# Fitting an Antibody to an ArsR Family Regulator

A surface that mixes acidic, basic and aromatic side chains poses a chemical problem: a binder must repay the cost of stripping water from the charges while also fitting against the rings. Here that surface belongs to an ArsR family transcriptional regulator from Herbaspirillum, and the binder is an antibody Fv. All structures and binding effects described here are predictions, not measurements.

Target sequence: MKRDKALMTDILTTLSTFGTSYGDIEKIQTNLTTQNTPPELIQHHLRLLHDRGLVAVDIHQFWRLTDQGYDVVESGGNLGDAPSDATRKARGFDN

Starting antibody: VH: QVQLQQSGAELVKPGASVKLSCKASGYTFTNNLMNWVRQRPEQGLEWIGWIYLDNGNTQYNEKFKGKATLTTDTSSSTAYMQLSRLTSEDSAVYFCARGLSQFTFAYWGQGTLVTVSA VL: DIVMTQSPATLSVTPGDRVSLSCRASQSVDDELHWYQQKSHESPRLLIKYASTLESGIPSRFSGSGSGSDFTLSINSVEPEDVGVYYCQNRGVLSITFGAGTKLELK

Predicted structure:
């Protein structure tokens, strides 16, 4: 499954619009710019954003932006640099 | 595509218990969560609780703790609800329901009528 | 618990009428509000998600609006098959509550 940076940015922007500050995959799908994006594709890109430290997930599978995720949204969606903790080892402690 | 098939109507006496079933077929992306909803005449819809079909984890509406017990058979994708110590207040249609995620009920079973009659 | 209050309890309409059904939450639910239709002797059917998103396969004459605590389901030209009871649902993470319903009938 290929990485789509436009979809990554659309997910971040979508999460930033939620008044509850979080959402599950169904709510994200409902509110994405592109209609009917497959849930497995959304999950794949949420995992990529999580690897970058831009989103977090709870035990109920609700996703939210991290502070770094807000930085990306506020910069107009610039995903250029990998976060300082993008290595799998940092997120491995968070498994 | 997703189908929820519920067990047949029950006519029982006060004080008895019944066990209702809901068999899921077809695929959903989400985590095999099954919800149960009661509809009494003139009372609308009431959420009873949910169960994960995979592992049997549950959450109950406080109103139904001690009344309803949710279980699963993971090998057959079947959820069960046992209703205990039945009274006339328990006469209702009981639905199972699910969706792509928690608490969005896109798919409903046909309902099971439970009638508690002295 | 969040109390969902629907009004009117019953609405008698003529085919072709534009109708609006109200749902009020006792506290803000943001956009976490769904609408269901239940026809006589049938299971509920999901119509609208998140206040305003039409579920796939639902006729475009149905629409939803509102946010926070005040929500409206609209049918812009009622058809005879729209007879039934309409329920709103708070979808919230920790609280699932339904309104008492609005009965839509032809007269």
């Amino acid at each position: 499954m290929k990485r789509d940076k436009a979809l990554m940015t659309d997910i971040l922007t979508t999460l930033s619009t939620f008044g509850t500050s979080y959402g599950d995959i169904e709510k994200i799908q409902t509110n994405l710019t592109t209609q009917n994006t497959p849930p497995e594709l959304i999950q794949h890109h949420l995992r990529l954003l999580h690897d970058r430290g831009l989103v977090a997930v709870d035990i109920h599978q609700f996703w939210r932006l991290t502070d770094q995720g807000y930085d990306v949204v506020e910069s107009g969606g610039n995903l250029g640099d990998a976060p300082s903790d993008a290595t799998r080892k940092a997120r491995g402690f968070d498994n | 595509q997703v189908q929820l098939q519920q067990s047949g109507a029950e006519l029982v006496k006060p004080g008895a218990s019944v066990k209702l079933s809901c068999k899921a077929s077809g695929y959903t992306f989400t985590n095999n969560l099954m919800n149960w909803v009661r509809q009494r005449p003139e009372q609308g819809l009431e959420w009873i609780g949910w169960i994960y079909l995979d592992n049997g984890n549950t959450q109950y509406n406080e109103k139904f703790k001690g009344k309803a017990t949710l279980t699963t058979d993971t090998s057959s994708s079947t959820a069960y609800m046992q209703l205990s110590r039945l009274t006339s207040e328990d006469s209702a249609v009981y639905f199972c329901a699910r969706g792509l995620s928690q608490f969005t009920f896109a798919y409903w079973g046909q309902g099971t009528l439970v009638t508690v009659s002295a | 618990d969040i109390v969902m209050t629907q009004s009117p309890a019953t609405l008698s309409v003529t085919p072709g009428d534009r109708v609006s059904l109200s749902c009020r939450a006792s506290q803000s639910v943001d956009d976490e509000l769904h609408w269901y239709q239940q026809k006589s002797h049938e299971s509920p059917r999901l119509l609208i998600k998140y206040a305003s998103t039409l579920e796939s396969g639902i006729p475009s004459r149905f629409s939803g609006s509102g946010s926070g605590s005040d929500f409206t389901l609209s049918i812009n030209s009622v058809e005879p098959e729209d007879v039934g009871v309409y329920y709103c649902q708070n979808r919230g993470v920790l609280s699932i509550t339904f309104g008492a319903g609005t009965k839509l009938e032809l007269k």

Numbering is sequential along each chain. Each variant is compared with the parent, the best design so far.

## 1. Heavy-chain L100Y + light-chain Y50G + R91A

Heavy-chain Leu100 rests against target Glu26. Light-chain Tyr50 hydrogen-bonds to that glutamate, and light-chain Arg91 forms salt bridges with target Asp24 and Glu26.

The combination hurts predicted binding, and no reliable pose emerges. Glycine and alanine may leave the acidic patch short of partners.

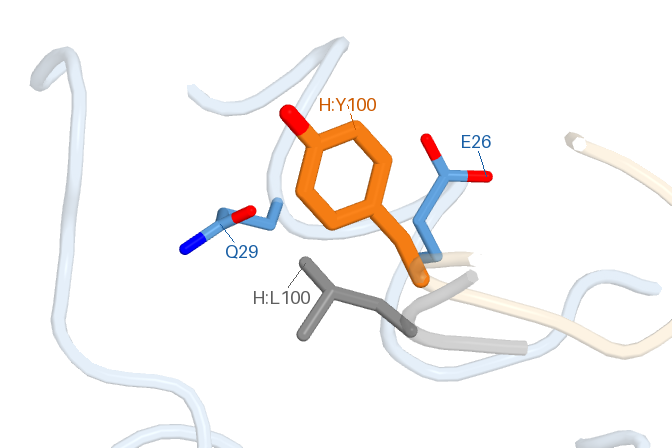
Heavy-chain L100Y near target Glu26 and Gln29, overlaid on the parent's pose, with the old side chain gray, the new one orange and target residues blue. Here and below, any dashes link polar atoms that lie close in one sampled model; only those that persist from model to model count as bonds in the text.

## 2. Light-chain D31E + R91Y + S95P

On the light chain, Asp31 pairs with target Lys27, Arg91 engages the acidic patch, and Ser95 has no steady contact.

The prediction reads as a loss in affinity, with the pose uncertain. Removing a positive charge without replacing it may contribute.

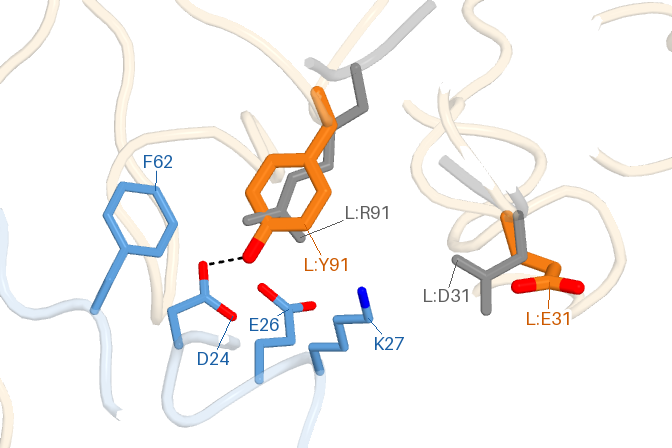
Light-chain R91Y + D31E with target Asp24, Glu26, Lys27 and Phe62.

## 3. Heavy-chain F29I + L100F + light-chain R91H

Heavy-chain Phe29 lies against target Pro39, Glu40 and Gln43, while heavy-chain Leu100 and light-chain Arg91 meet target Glu26.

This variant shows poorer computed binding and no dependable pose. Histidine, usually neutral, may be a poor substitute for arginine's charge.

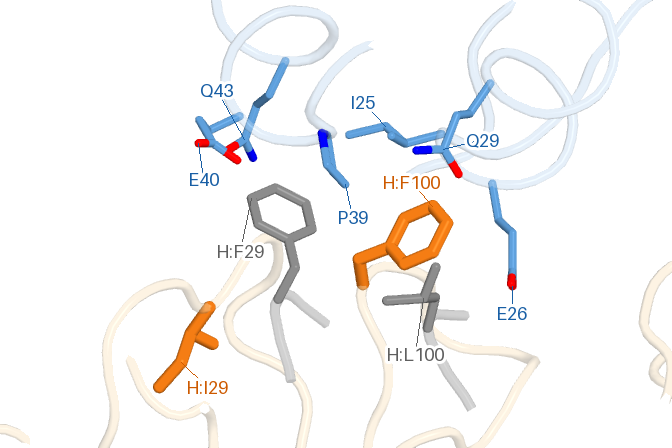
Heavy-chain L100F + F29I with target Ile25, Glu26, Pro39 and Gln43.

## 4. Heavy-chain F29L + S101Q + light-chain D30E

Heavy-chain Phe29 covers the target's Pro39 helix, and heavy-chain Ser101 hydrogen-bonds to target Asp24 and Glu26. Light-chain Asp30 touches target Gly19 and Thr20.

Modelled recognition is poorer, and the placement is unresolved. Glutamine may be too long for the space serine occupies.

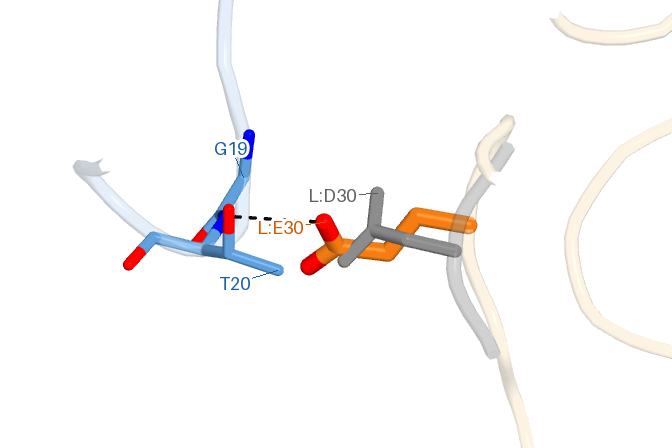
Light-chain D30E beside target Gly19 and Thr20.

## 5. Heavy-chain F29L + L100F + Q102H

Heavy-chain Phe29 and Leu100 contact the target's Pro39 helix and Glu26, respectively. Heavy-chain Gln102 only grazes target Asp24, His60 and Phe62.

Relative to the parent, these mutations lower predicted affinity. Without a trustworthy pose, contacts cannot explain why.

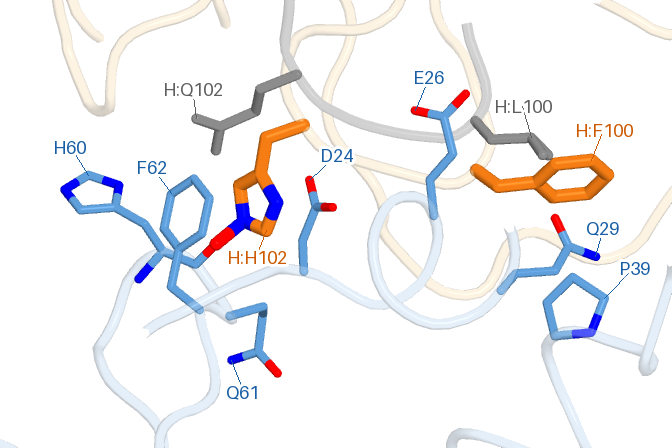
Heavy-chain Q102H + L100F with target Glu26, Pro39, His60 and Phe62.

## 6. Heavy-chain F29L + L53F + Q102S

On the heavy chain, Phe29 meets the target's Pro39 helix, Leu53 has no regular partner, and Gln102 skims target His60.

We would expect weaker binding than the parent's. The pose is again uncertain, leaving the cause open.

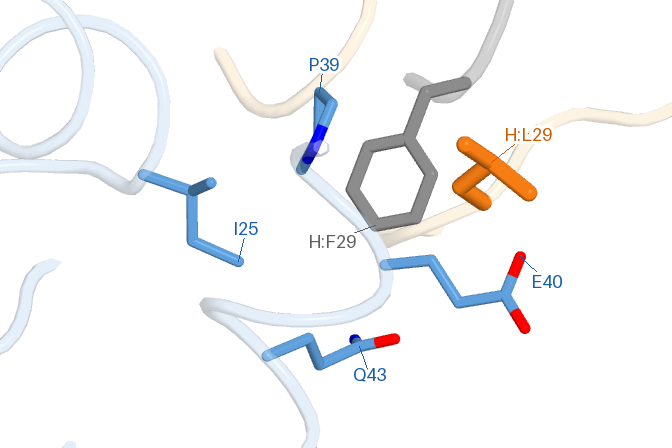
Heavy-chain F29L with target Ile25, Pro39, Glu40 and Gln43.

## 7. Heavy-chain F29L + light-chain D30G + Y50H

Heavy-chain Phe29 sits by target Pro39 and light-chain Asp30 by target Thr20. Light-chain Tyr50 spans target Glu26, Lys27 and Thr30.

These changes hurt computed binding and yield no settled pose. Smaller side chains at every mutated position may sacrifice too much contact.

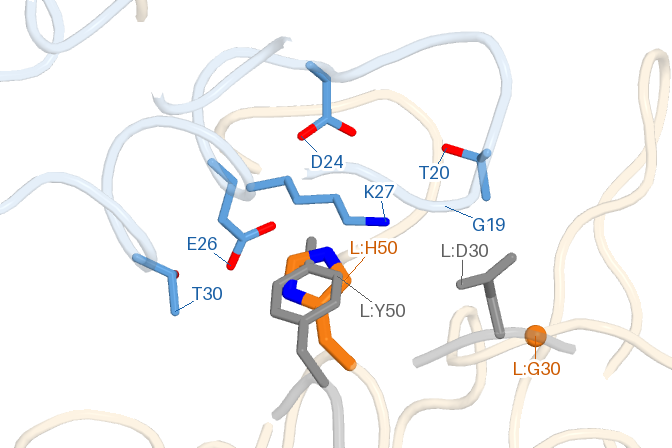
Light-chain Y50H + D30G with target Thr20, Glu26, Lys27 and Thr30.

## 8. Heavy-chain L100F + A106R + light-chain R91Y

Heavy-chain Leu100 touches target Glu26, heavy-chain Ala106 makes no lasting contact, and light-chain Arg91 bridges to target Asp24 and Glu26.

The prediction is a large gain in affinity, and this variant becomes the parent. Heavy-chain Arg106 now forms a salt bridge with target Glu26. Heavy-chain Phe100 hydrogen-bonds to that residue through its backbone and extends to target Gln29 and Pro39, while light-chain Tyr91 meets target Phe62.

L100F and R91Y each appeared in unsuccessful variants. Plausibly, the new arginine takes over charge pairing and frees light-chain position 91 for aromatic packing, although no variant isolates this effect.

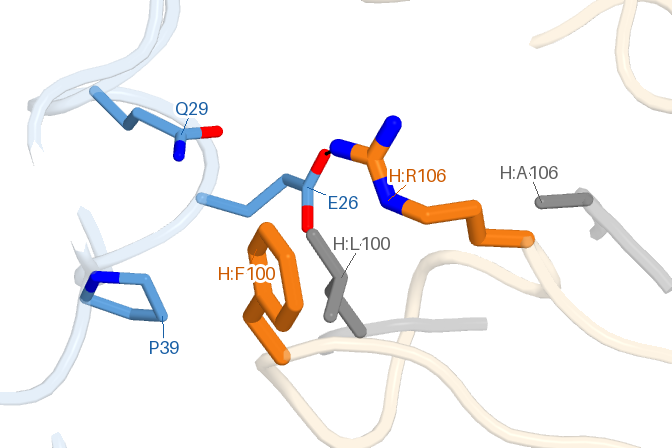
Heavy-chain L100F + A106R with target Glu26, Gln29 and Pro39.

## 9. Heavy-chain F29L + L33A + N57L + Q102H

In the new parent, heavy-chain Phe29 contacts target Ile25, Pro39, Glu40 and Gln43, and heavy-chain Gln102 hydrogen-bonds to target His60. Heavy-chain Leu33 and Asn57 lack steady contacts.

This variant shows better predicted binding and is carried forward. On the heavy chain, Leu29 merely brushes target Glu40, His102 rests against target His60, and Ala33 and Leu57 remain unengaged. Heavy-chain Thr30, Tyr52 and Ser101 gain hydrogen bonds to target Gln43, Ile59 and Ile25, respectively, each involving backbone atoms. The loops may be settling differently, which could explain why F29L is tolerated here.

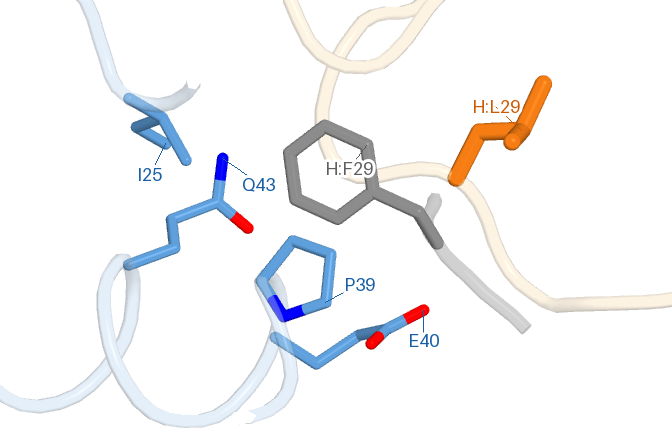
Heavy-chain F29L with target Ile25, Pro39, Glu40 and Gln43.

## 10. Heavy-chain L29S + T30S + F103I

Heavy-chain Leu29 grazes target Glu40, heavy-chain Thr30 fits against target Pro39, Glu40 and Gln43, and heavy-chain Phe103 contacts target His60 and Phe62.

Computed recognition is poorer. Heavy-chain Ser29 reaches target Glu40, but Ser30 beside it disengages, and heavy-chain Ile103 contacts target Asp24 instead of the rings. Threonine's methyl group and phenylalanine's flat face may both matter.

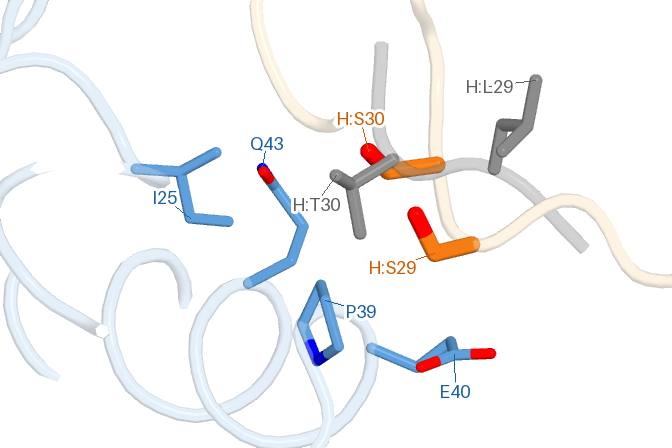
Heavy-chain T30S + L29S with target Pro39, Glu40 and Gln43.

## 11. Light-chain D31N + E32R + Y50E

On the light chain, Asp31 pairs with target Lys27, Glu32 hydrogen-bonds to target Tyr22, and Tyr50 hydrogen-bonds to target Asp24 and the Lys27 backbone.

Against the parent, these mutations sharply lower predicted affinity, with no credible pose. Electrostatics offers a likely reason: the target's lysine loses its partner, while a new carboxylate would approach the acidic patch.

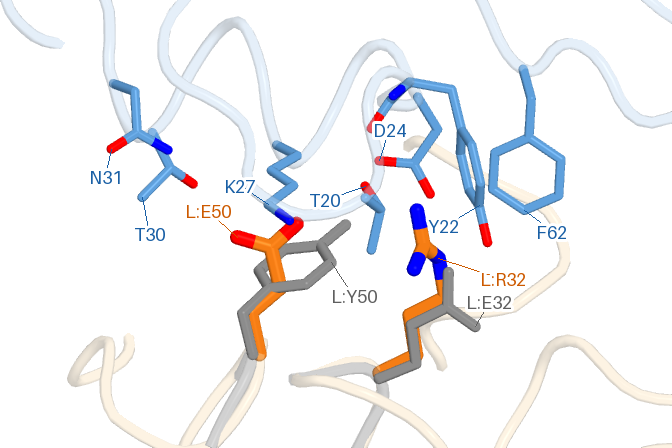
Light-chain Y50E + E32R, overlaid on the parent's pose, with target Tyr22, Asp24 and Lys27.

## 12. Heavy-chain L29F + H102N + R106A

On the heavy chain, Leu29 skims target Glu40, His102 lies against target His60, and Arg106 pairs with target Glu26.

We would expect far weaker binding than the parent's, and the pose is unresolved. With light-chain Arg91 already gone, target Glu26 would have neither arginine, a plausible but unisolated cause.

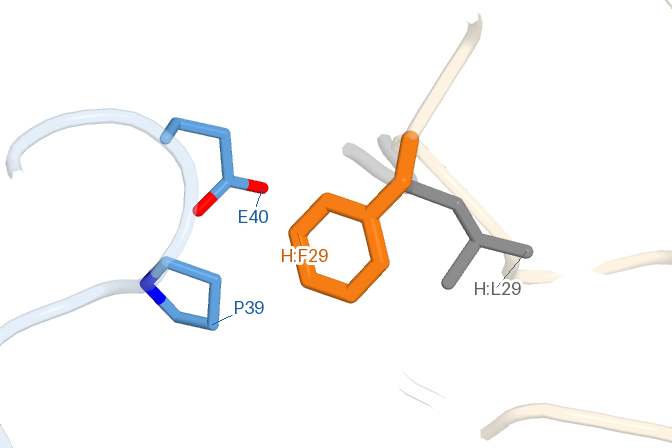
Heavy-chain L29F near target Pro39 and Glu40.

## 13. Heavy-chain F100L + light-chain E32K + L94E

Heavy-chain Phe100 covers target Glu26, Gln29 and Pro39. Light-chain Glu32 binds target Tyr22, and light-chain Leu94 nestles against target His60 and Phe62.

The combination hurts modelled binding. Heavy-chain Leu100 falls short of target Gln29, light-chain Lys32 loses contact, and light-chain Glu94 lands near target Asp58, where like charges probably repel.

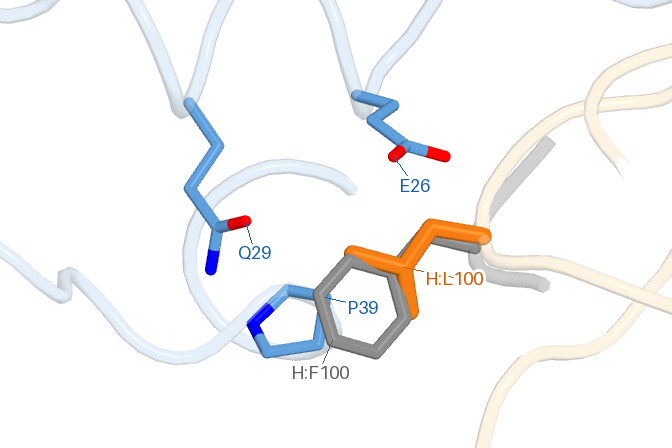
Heavy-chain F100L with target Glu26, Gln29 and Pro39.

## 14. Heavy-chain Y52F + light-chain V29I + I96V

Heavy-chain Tyr52 hydrogen-bonds to the backbone of target Ile59. Light-chain Val29 and Ile96 have no consistent target contact.

The prediction points to a gain in affinity, making this the parent. Heavy-chain Phe52 lies against target Ile59, while neither new light-chain residue engages the target. Heavy-chain Thr30 reaches target Ile25, and heavy-chain Ser101 regains a hydrogen bond to target Asp24. Nonpolar packing may outweigh the lost hydroxyl, though the light-chain mutations could help indirectly.

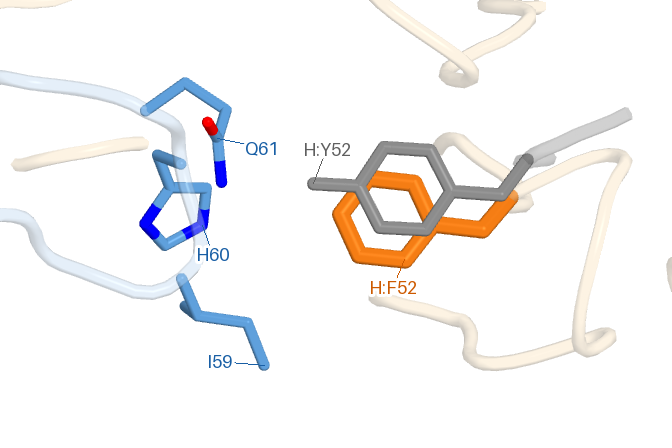
Heavy-chain Y52F with target Ile59, His60 and Gln61.

## 15. Heavy-chain T30Y + H102Q + T104K

Heavy-chain Thr30 fits among target Ile25, Pro39, Glu40 and Gln43. Heavy-chain His102 and Thr104 touch target His60 and Glu26, respectively.

This variant shows much poorer predicted binding. Heavy-chain Lys104 forms a salt bridge with target Glu26 and heavy-chain Gln102 hydrogen-bonds to target His60, but heavy-chain Tyr30 retains only target Pro39. Heavy-chain Ser101 also loses its hold on target Glu26. Added bulk probably disturbs the fit more than the new bonds repay.

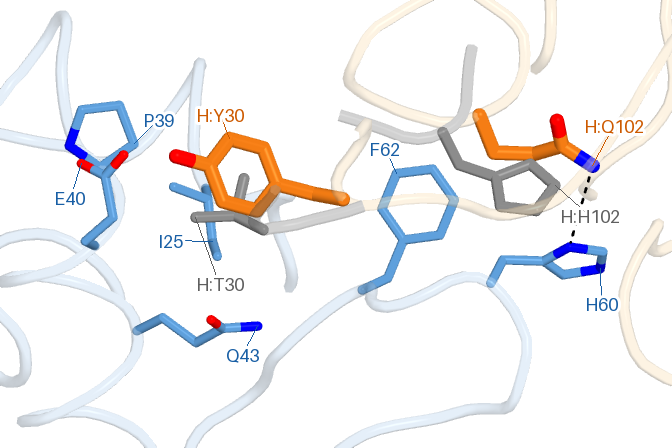
Heavy-chain T30Y + H102Q with target Pro39, Gln43, His60 and Phe62.

## 16. Heavy-chain T28Y + S101N + light-chain K49T

Heavy-chain Ser101 hydrogen-bonds to target Asp24 and the backbone of Ile25 and Glu26. Heavy-chain Thr28 only brushes target Glu40, as light-chain Lys49 does target Glu26 and Thr30.

Modelled recognition is far poorer, with no reliable placement. As with glutamine earlier, an amide may not fit where serine does.

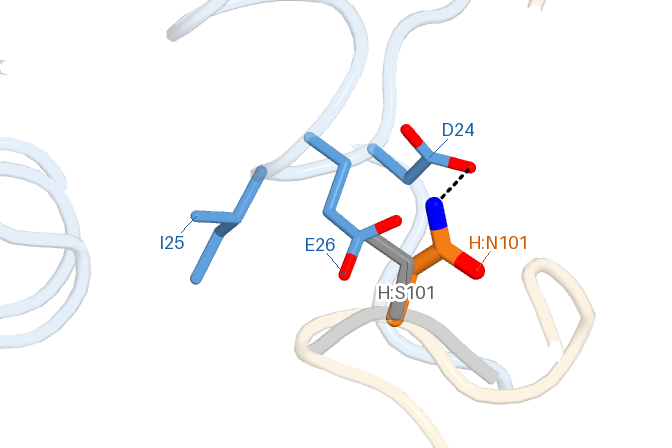
Heavy-chain S101N with target Asp24, Ile25 and Glu26.

## 17. Heavy-chain F100L + H102P + light-chain E32M

Heavy-chain Phe100 contacts target Glu26 and Pro39, heavy-chain His102 meets target His60, and light-chain Glu32 hydrogen-bonds to target Tyr22.

Compared with the parent, these mutations lower computed affinity. Heavy-chain Leu100 keeps the same partners, heavy-chain Pro102 shifts to target Phe62, and light-chain Met32 touches target Ser21 and Tyr22 without the hydrogen bond. Heavy-chain Ser101 loses bonds to target Asp24 and Glu26, perhaps because proline reshapes its loop.

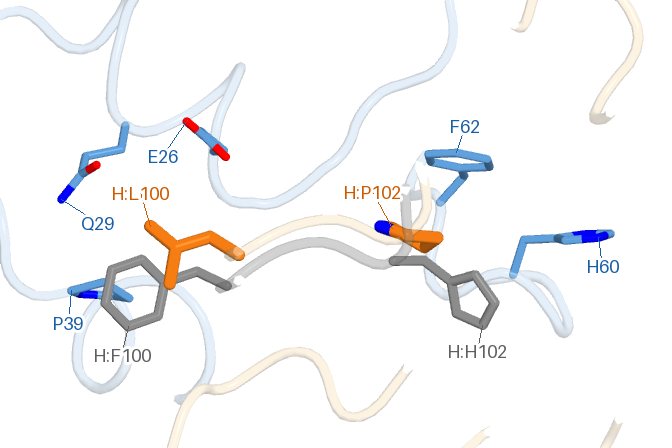
Heavy-chain F100L + H102P with target Glu26, Pro39, His60 and Phe62.

## What the Target Asks of a Binder

Variant 14 is the best overall, with a confidently modelled interface and far better predicted binding than the start. It carries heavy-chain F29L + L33A + Y52F + N57L + L100F + Q102H + A106R and light-chain V29I + R91Y + I96V.

Final antibody: VH: QVQLQQSGAELVKPGASVKLSCKASGYTLTNNAMNWVRQRPEQGLEWIGWIFLDNGLTQYNEKFKGKATLTTDTSSSTAYMQLSRLTSEDSAVYFCARGFSHFTFRYWGQGTLVTVSA VL: DIVMTQSPATLSVTPGDRVSLSCRASQSIDDELHWYQQKSHESPRLLIKYASTLESGIPSRFSGSGSGSDFTLSINSVEPEDVGVYYCQNYGVLSVTFGAGTKLELK

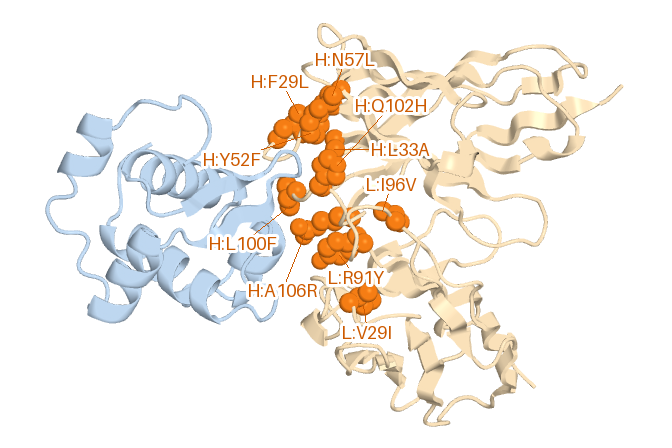
The final complex, with the target pale blue, the antibody pale orange and side chains that differ from the start as orange spheres.

Because mutations came in groups, individual preferences remain inferences. Around target Asp24 and Glu26, the predictions favor arginine at heavy-chain 106, a small hydroxyl at heavy-chain 101, phenylalanine at heavy-chain 100 and tyrosine at light-chain 50. Target Lys27 and Tyr22 suit carboxylates at light-chain 31 and 32, and the target's Pro39 helix suits compact threonine at heavy-chain 30.

Target Ile59, His60 and Phe62 favor rings and nonpolar surfaces, supplied by heavy-chain Trp50, Phe52, Leu57, His102 and Phe103 and light-chain Tyr91 and Leu94.

The predictions discourage leaving target Glu26 without an arginine, placing carboxylates near the target's acids, and enlarging heavy-chain positions 30 or 101. An extra salt bridge is unlikely to pay if it comes with a poorer fit.